Mutations in a nanobody designed against a bacterial cupin protein

The target is a bacterial cupin type-2 domain-containing protein.

Target sequence: MATALLCAGAGCARDSVLERASLGTHAVAGGKAVTRVEVQRLTLPPGFKAGPHTHPGPVVCYVTEGRILFQVKGQPARYYTAGQTIFEPASTPIERFDNDSSSAPATFIATYLLGDQDTELLHRLQ

Starting nanobody, numbered sequentially along the chain: QVQLQESGGGLVQAGGSLRLSCTYSGQTNWIYGMGWFRQAPGKERETVATINFYDGSTQYADAVKGRFTISRDNAKDTVYLEMNSLKPEDTAVYYCASKDFGSSSGKPSNWGQGTQVTVSS

Computed backbone of the complex, before any changes:
Amino acid sequence: MATALLCAGAGCARDSVLERASLGTHAVAGGKAVTRVEVQRLTLPPGFKAGPHTHPGPVVCYVTEGRILFQVKGQPARYYTAGQTIFEPASTPIERFDNDSSSAPATFIATYLLGDQDTELLHRLQ
Amino acid sequence: QVQLQESGGGLVQAGGSLRLSCTYSGQTNWIYGMGWFRQAPGKERETVATINFYDGSTQYADAVKGRFTISRDNAKDTVYLEMNSLKPEDTAVYYCASKDFGSSSGKPSNWGQGTQVTVSS
Repeated sequence: MATALLCAGAGCARDSVLERASLGTHAVAGGKAVTRVEVQRLTLPPGFKAGPHTHPGPVVCYVTEGRILFQVKGQPARYYTAGQTIFEPASTPIERFDNDSSSAPATFIATYLLGDQDTELLHRLQ
Repeated sequence: QVQLQESGGGLVQAGGSLRLSCTYSGQTNWIYGMGWFRQAPGKERETVATINFYDGSTQYADAVKGRFTISRDNAKDTVYLEMNSLKPEDTAVYYCASKDFGSSSGKPSNWGQGTQVTVSS
């Protein structure tokens, strides 16, 4: 979504009203008994590849810089850029979570929804 | 899996110096930090020094500030602990540990086997 900055005459009126935009709504299949939430900022260096993995709980990632190539196994890969949100469903194989830029980092805020028995944030599949 | 191997421990006289090394291997692209920890007999394991892999920032336990230095050689996949002005109370098994994307924040994901440091008076 793009917001046009409109400036006419002596001032800019953009900041005079509240703006609200949905970044997504995602079902948590089967529910999750969440007892803690971990929030991290991650910066992926150029060329970083996470490799196939799963998460024990849902993860919401908000991209703040660069772009991420994200792919749920069995679905098409998609790029996400700053201002966009990636949803990683619980117990679902993630095929790609990559920064394929040769020169620029990618930064995102990861929010992990976790239960009492979740001792790790993810599990590698290879 | 991340594999960690410590080396460099030994016996040293008080006032002496040692350098510990921790070589990391395996799935190392997920490591975002490493640290040195120590455990004396009958005591709980305590943090000695940590290093953040992204910005290089370091933290030290008060007991070792000014005497110990943690550093990283990215080309050799190795983290060091330079220990100077050693005291008998520094005697402990020293462990390196890594934090990676696979564990809860604030907790190390992987531990080395430990290396004994003994400081004689």

All structures and binding effects described here are predictions, and none has been measured.

The starting nanobody is the first template, the design against which a trial is judged. The first trial makes N29->L/F101->Y/S103->N. In CDR1, N29 hydrogen-bonds to the target's R124 and the backbone of its K49. In CDR3, F101 rests against target L42 and L122, while S103 grazes L121. The variant's predicted affinity is lower than the template's. No reliable bound structure emerges. Leucine cannot make the hydrogen bonds of N29, and tyrosine brings a hydroxyl toward a nonpolar patch, so either may contribute.

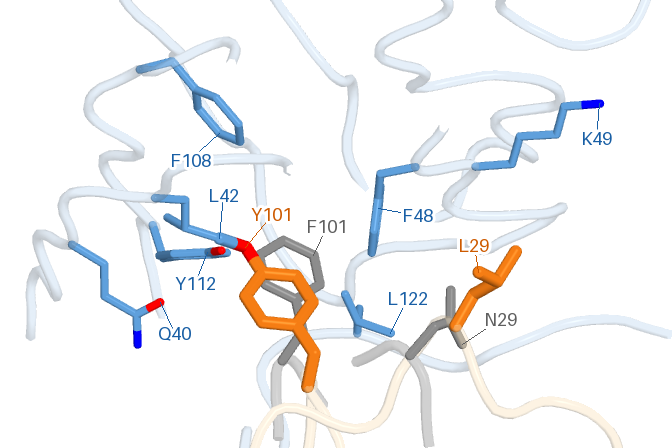
Binder mutations F101->Y and N29->L near target L42, F48, K49 and L122, with old side chains gray, new ones orange and target residues blue. Throughout, dashed lines are the polar contacts of just the one model drawn; a bond that most other predictions lack is treated as absent in the text.

The next trial makes Y54->V/F101->I/G102->A. Y54, in CDR2, lies against target T43, F101 covers L42 and L122, and G102 forms a backbone-to-backbone hydrogen bond with L121. Following these mutations, the binder is predicted to bind much more strongly. V54 and I101 keep their predecessors' partners, and A102 retains the backbone bond while also touching L122. CDR1 gains hydrogen bonds from the Q27 backbone to target R124 and from N29 to the A50 backbone, and W30 reaches H53. Compact aliphatic groups may fit the target's leucines better, and alanine may stiffen the loop, though no single mutation can be credited. This variant becomes the template.

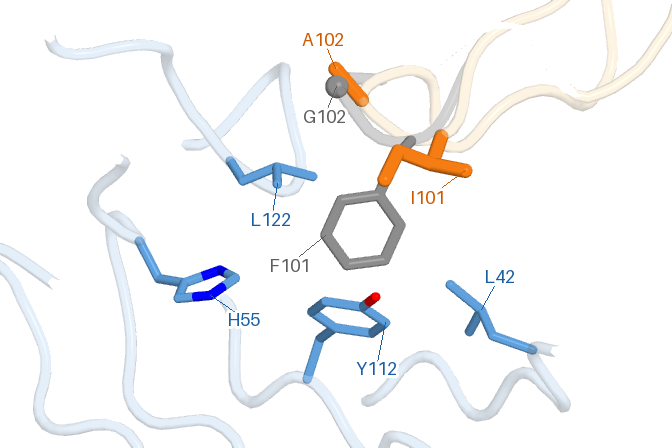
Binder mutations F101->I and G102->A beside target L42 and L122.

In W30->I/S103->A/S104->I, the tryptophan being replaced hydrogen-bonds to the backbone of target A50 and nestles against H53, L122, H123 and R124. S103 brushes Q40 and L121, and S104 touches L121 and hydrogen-bonds to E38. Introduced into the template, the mutations produce a large loss in predicted binding. The model finds no dependable placement for the binder. Isoleucine offers neither a broad aromatic face at position 30 nor a hydroxyl for E38 at position 104, and either absence could matter.

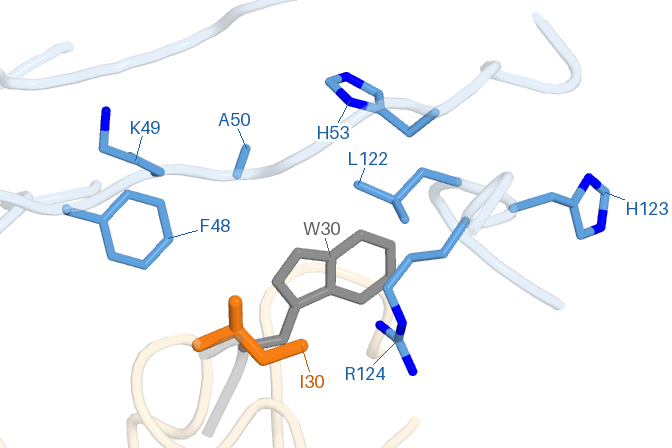
Binder mutation W30->I among target F48, A50, H53, L122, H123 and R124.

The trial N29->H/A102->V alters both loops. N29 now hydrogen-bonds to target R124 and the K49 and A50 backbone, while A102 pairs with the L121 backbone and touches L122. Modelling suggests that the binder loses much of its affinity. Its position on the target becomes uncertain. Histidine may not reproduce the geometry of the asparagine amide, and branched valine may sit awkwardly so close to the target's main chain.

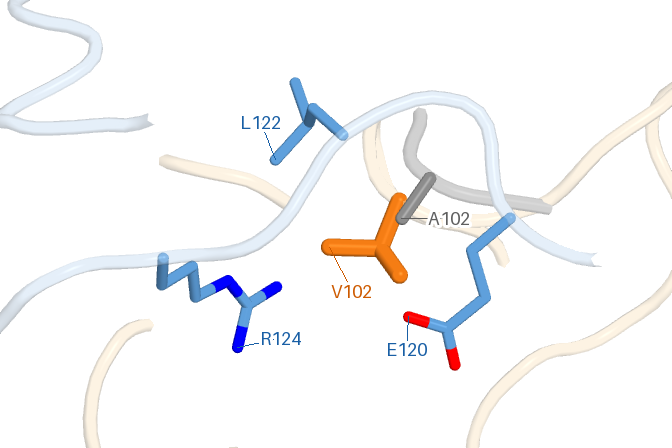
Binder mutation A102->V near target E120, L122 and R124.

Next comes W30->F/G56->D/A102->F. W30 bonds to the target's A50 backbone and lies against H53 and L122 through R124, A102 adjoins L121 and L122, and G56 in CDR2 has no lasting contact. The variant's computed affinity falls far below the template's. No trustworthy complex is obtained. The mutations remove a hydrogen-bond donor, replace a flexible glycine with a charged residue and enlarge a small interface side chain, and this trial cannot separate those effects.

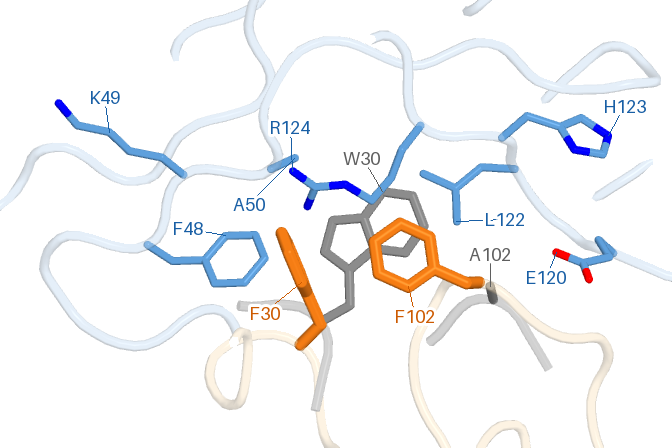
Binder mutations W30->F and A102->F near target F48, A50, L122 and R124.

The single mutation Q27->I changes a CDR1 residue that leans on target R124 and hydrogen-bonds to it through its own backbone. Following the mutation, the binder is expected to bind about as strongly as before. I27 preserves both interactions. The glutamine amide thus seems dispensable, since isoleucine supplies the same backbone and a carbon surface for the arginine to rest on. The template keeps Q27.

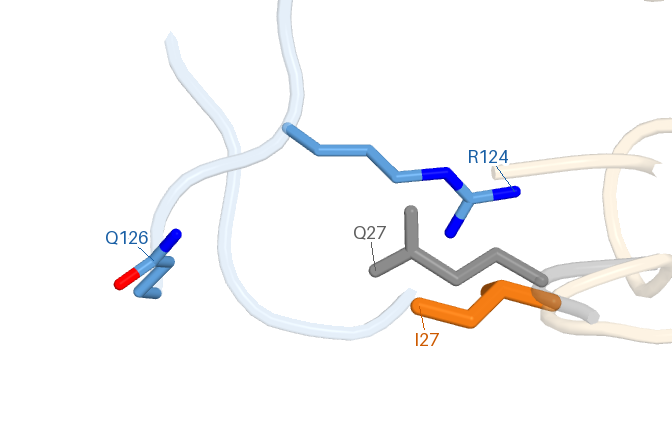
Binder mutation Q27->I beside target R124 and Q126.

In V54->R/I101->P, the valine touches target T43 and the isoleucine covers L42 and L122. Introduced into the template, the pair causes a steep loss in predicted binding. The binding mode is left unresolved. Proline would reduce the nonpolar cover over the leucines and constrain the backbone next to A102, although the long, charged arginine may also be responsible.

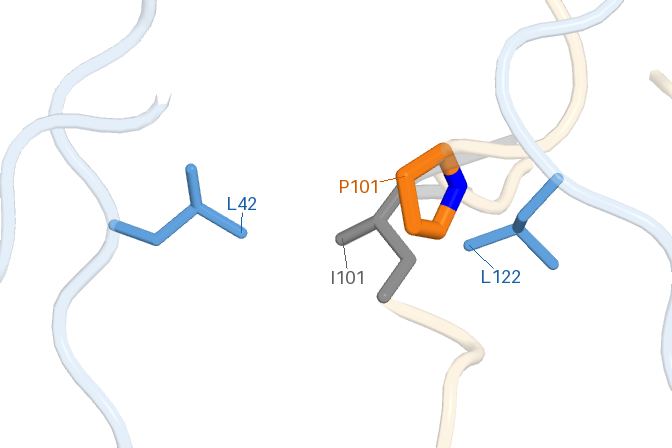
Binder mutation I101->P beside target L42 and L122.

The trial N29->S changes only the asparagine that links target R124 with the K49 and A50 backbone. Modelling suggests that the binder loses affinity. S29 makes only glancing contact with F48, K49 and R124, and the hydrogen bonds disappear. Polarity alone is apparently insufficient here. Serine is shorter and has a lone hydroxyl, whereas the asparagine amide can donate to one partner while accepting from another.

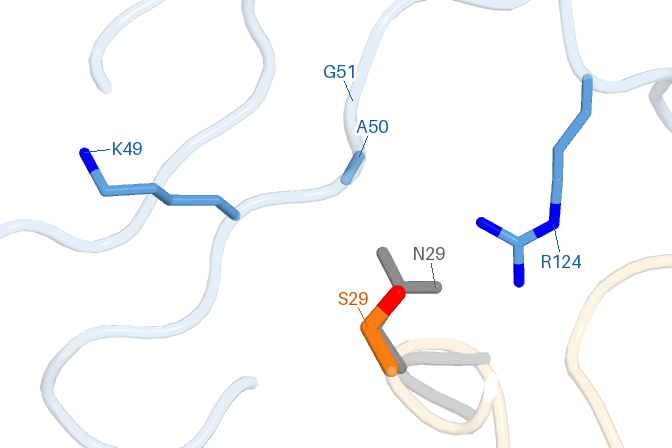
Binder mutation N29->S near target K49, A50 and R124.

With Q27->Y/N29->I, both mutated residues start out hydrogen-bonded to target R124, and N29 also holds the K49 and A50 backbone. The variant's predicted affinity drops sharply relative to the template. The binder shifts on the target, so that Y27 bonds to the K49 backbone and I29 meets F48. W30 trades H53 and H123 for F48, and V54 leaves T43. The new contacts probably cannot make up for the lost polar links to R124.

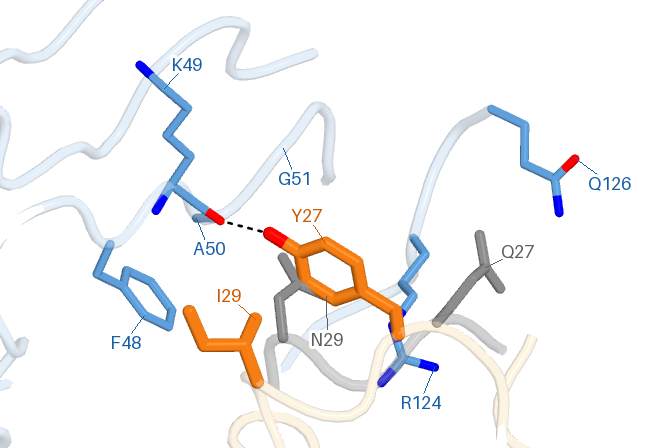
Binder mutations Q27->Y and N29->I near target F48, K49, A50 and R124.

The trial N29->Q/V54->Y/A102->F replaces the asparagine bonded to target K49, A50 and R124, the valine on T43 and the alanine beside L121 and L122. Following these mutations, the binder is predicted to bind far more weakly. Q29 only skims F48, while Y54 still meets T43. F102 keeps the backbone bond and touches both L122 and R124. Q27 swaps its backbone bond and packing with R124 for a different hydrogen bond to it, and W30 gains F48 but loses its bond to A50. Glutamine may be too long for the asparagine's site, and F102 may disturb CDR1 by crowding R124.

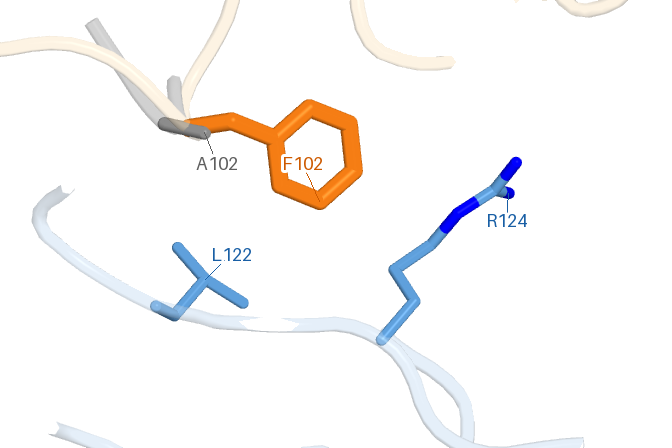
Binder mutation A102->F beside target L122 and R124.

In N29->T/S104->M, two hydrogen-bonding residues change: N29, which engages target K49, A50 and R124, and S104, which bonds to E38 and touches L121. Introduced into the template, they produce a large loss in computed binding. T29 makes only faint contact with F48 and K49. M104 stretches across L114 and D118 through L121 but has no bond to E38. Its broader contact seems not to compensate for the hydrogen bonds lost at the two sites.

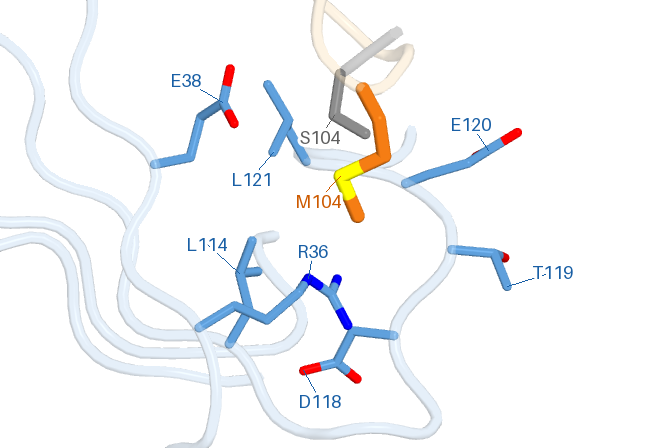
Binder mutation S104->M among target R36, E38, L114, E120 and L121.

The mutation A102->P acts alone on the residue that pairs with the backbone of target L121 and touches L122. Modelling suggests that the binder loses a great deal of affinity. No convincing bound arrangement is found. Proline lacks an amide hydrogen and restricts the main chain, so it likely prevents the backbone pairing that glycine, alanine and even phenylalanine can make here.

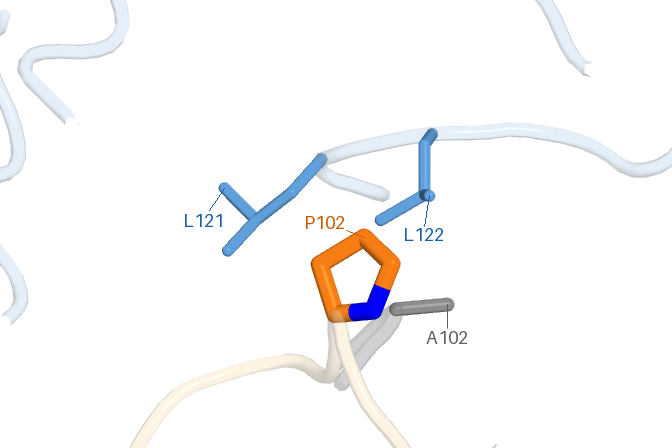
Binder mutation A102->P, laid onto the template's pose, beside target L121 and L122.

The trial G33->A/N52->R changes a CDR1 residue and a CDR2 residue, neither in steady contact with the target. The variant's predicted affinity is higher than the template's. Neither new side chain makes a lasting contact, and V54 no longer touches target T43. The contacts do not explain the gain, which might come from better-supported loops. Both mutations are carried into the template.

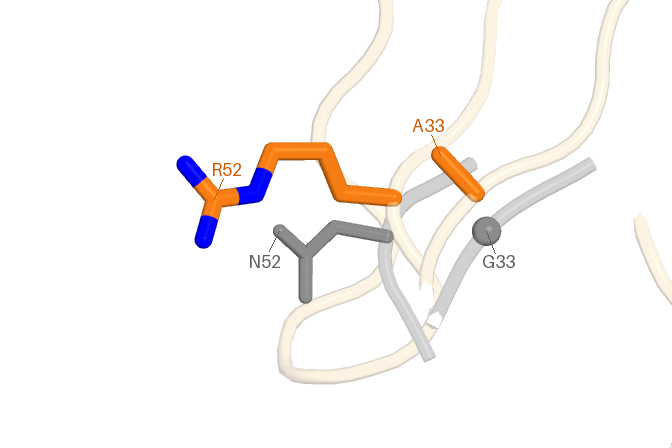
Binder mutations G33->A and N52->R, with no target residue close enough to be drawn.

Next, K99->F replaces a lysine near the start of CDR3 that has no persistent target contact. Following the mutation, the binder is expected to bind more strongly. F99 also stays clear of the target, so the effect is presumably indirect, perhaps through firmer packing under the loop or the removal of a charge. The template takes on F99.

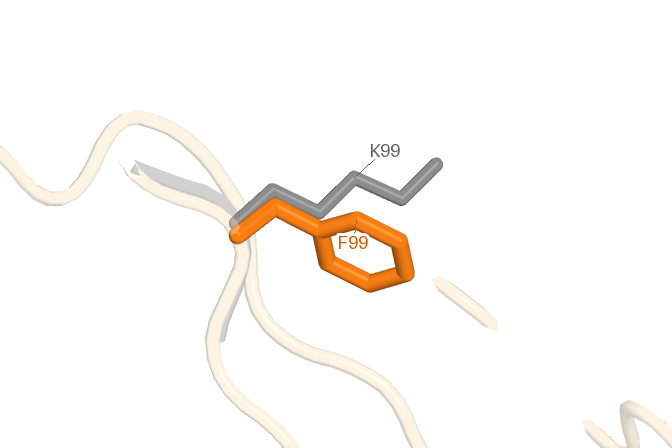
Binder mutation K99->F, with no target residue close enough to be drawn.

The trial W30->F changes only the tryptophan that bonds to the target's A50 backbone and lies against H53, L122, H123 and R124. Introduced into the template, it produces essentially no net change in predicted binding. F30 loses the hydrogen bond and settles against F48, A50, L122 and R124, while N29 also touches F48. An aromatic ring appears to be enough. The earlier loss with W30->F/G56->D/A102->F therefore more likely arose from the other mutations, although the template then was different. W30 is retained.

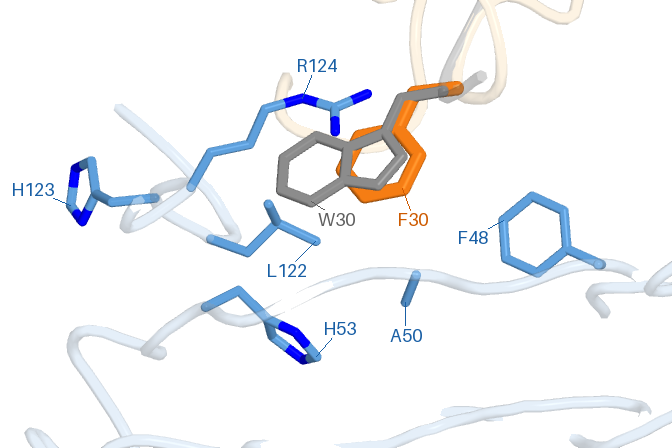
Binder mutation W30->F among target F48, A50, H53, L122, H123 and R124.

The best design overall carries G33->A/N52->R/Y54->V/K99->F/F101->I/G102->A and is predicted to bind far more strongly than the starting nanobody, with a confidently modelled interface.

Final sequence: QVQLQESGGGLVQAGGSLRLSCTYSGQTNWIYAMGWFRQAPGKERETVATIRFVDGSTQYADAVKGRFTISRDNAKDTVYLEMNSLKPEDTAVYYCASFDIASSSGKPSNWGQGTQVTVSS

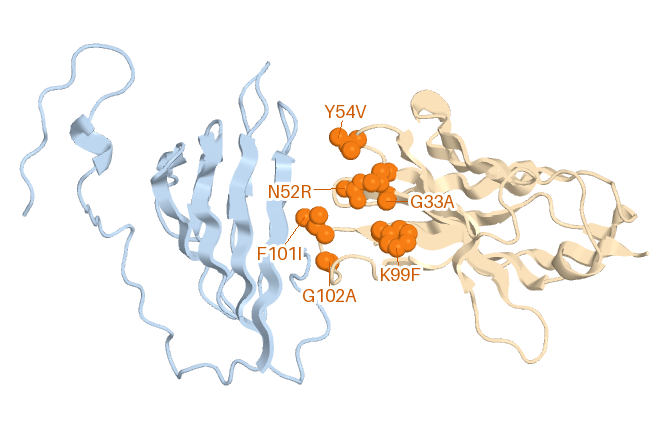
The final complex, with the target pale blue, the binder pale orange and side chains that differ from the start as orange spheres.

The predictions favor a binder that grips the target's L121 to R124 segment with both CDR1 and CDR3. In CDR1, they favor asparagine at 29, bridging target R124 and the K49 backbone. Every variant that replaces it fares worse, though only serine is tested alone. Position 30 suits an aromatic ring, tryptophan or phenylalanine, against L122 and R124. Position 27 bonds to R124 through its backbone and accepts glutamine or isoleucine.

In CDR3, the predictions favor a nonpolar residue such as isoleucine at 101, over target L42 and L122, and a small one such as alanine at 102, with its backbone free to pair with L121. Serine suits 104, where it bonds to E38 and, in the final design, R36. Proline at 102 is to be avoided. Bulk at 102, proline at 101 and nonpolar residues at 104 also look unfavorable, although these appear only alongside other mutations. Away from the contact surface, the predictions favor F99 and the pairing of A33 with R52, for reasons the interface does not reveal.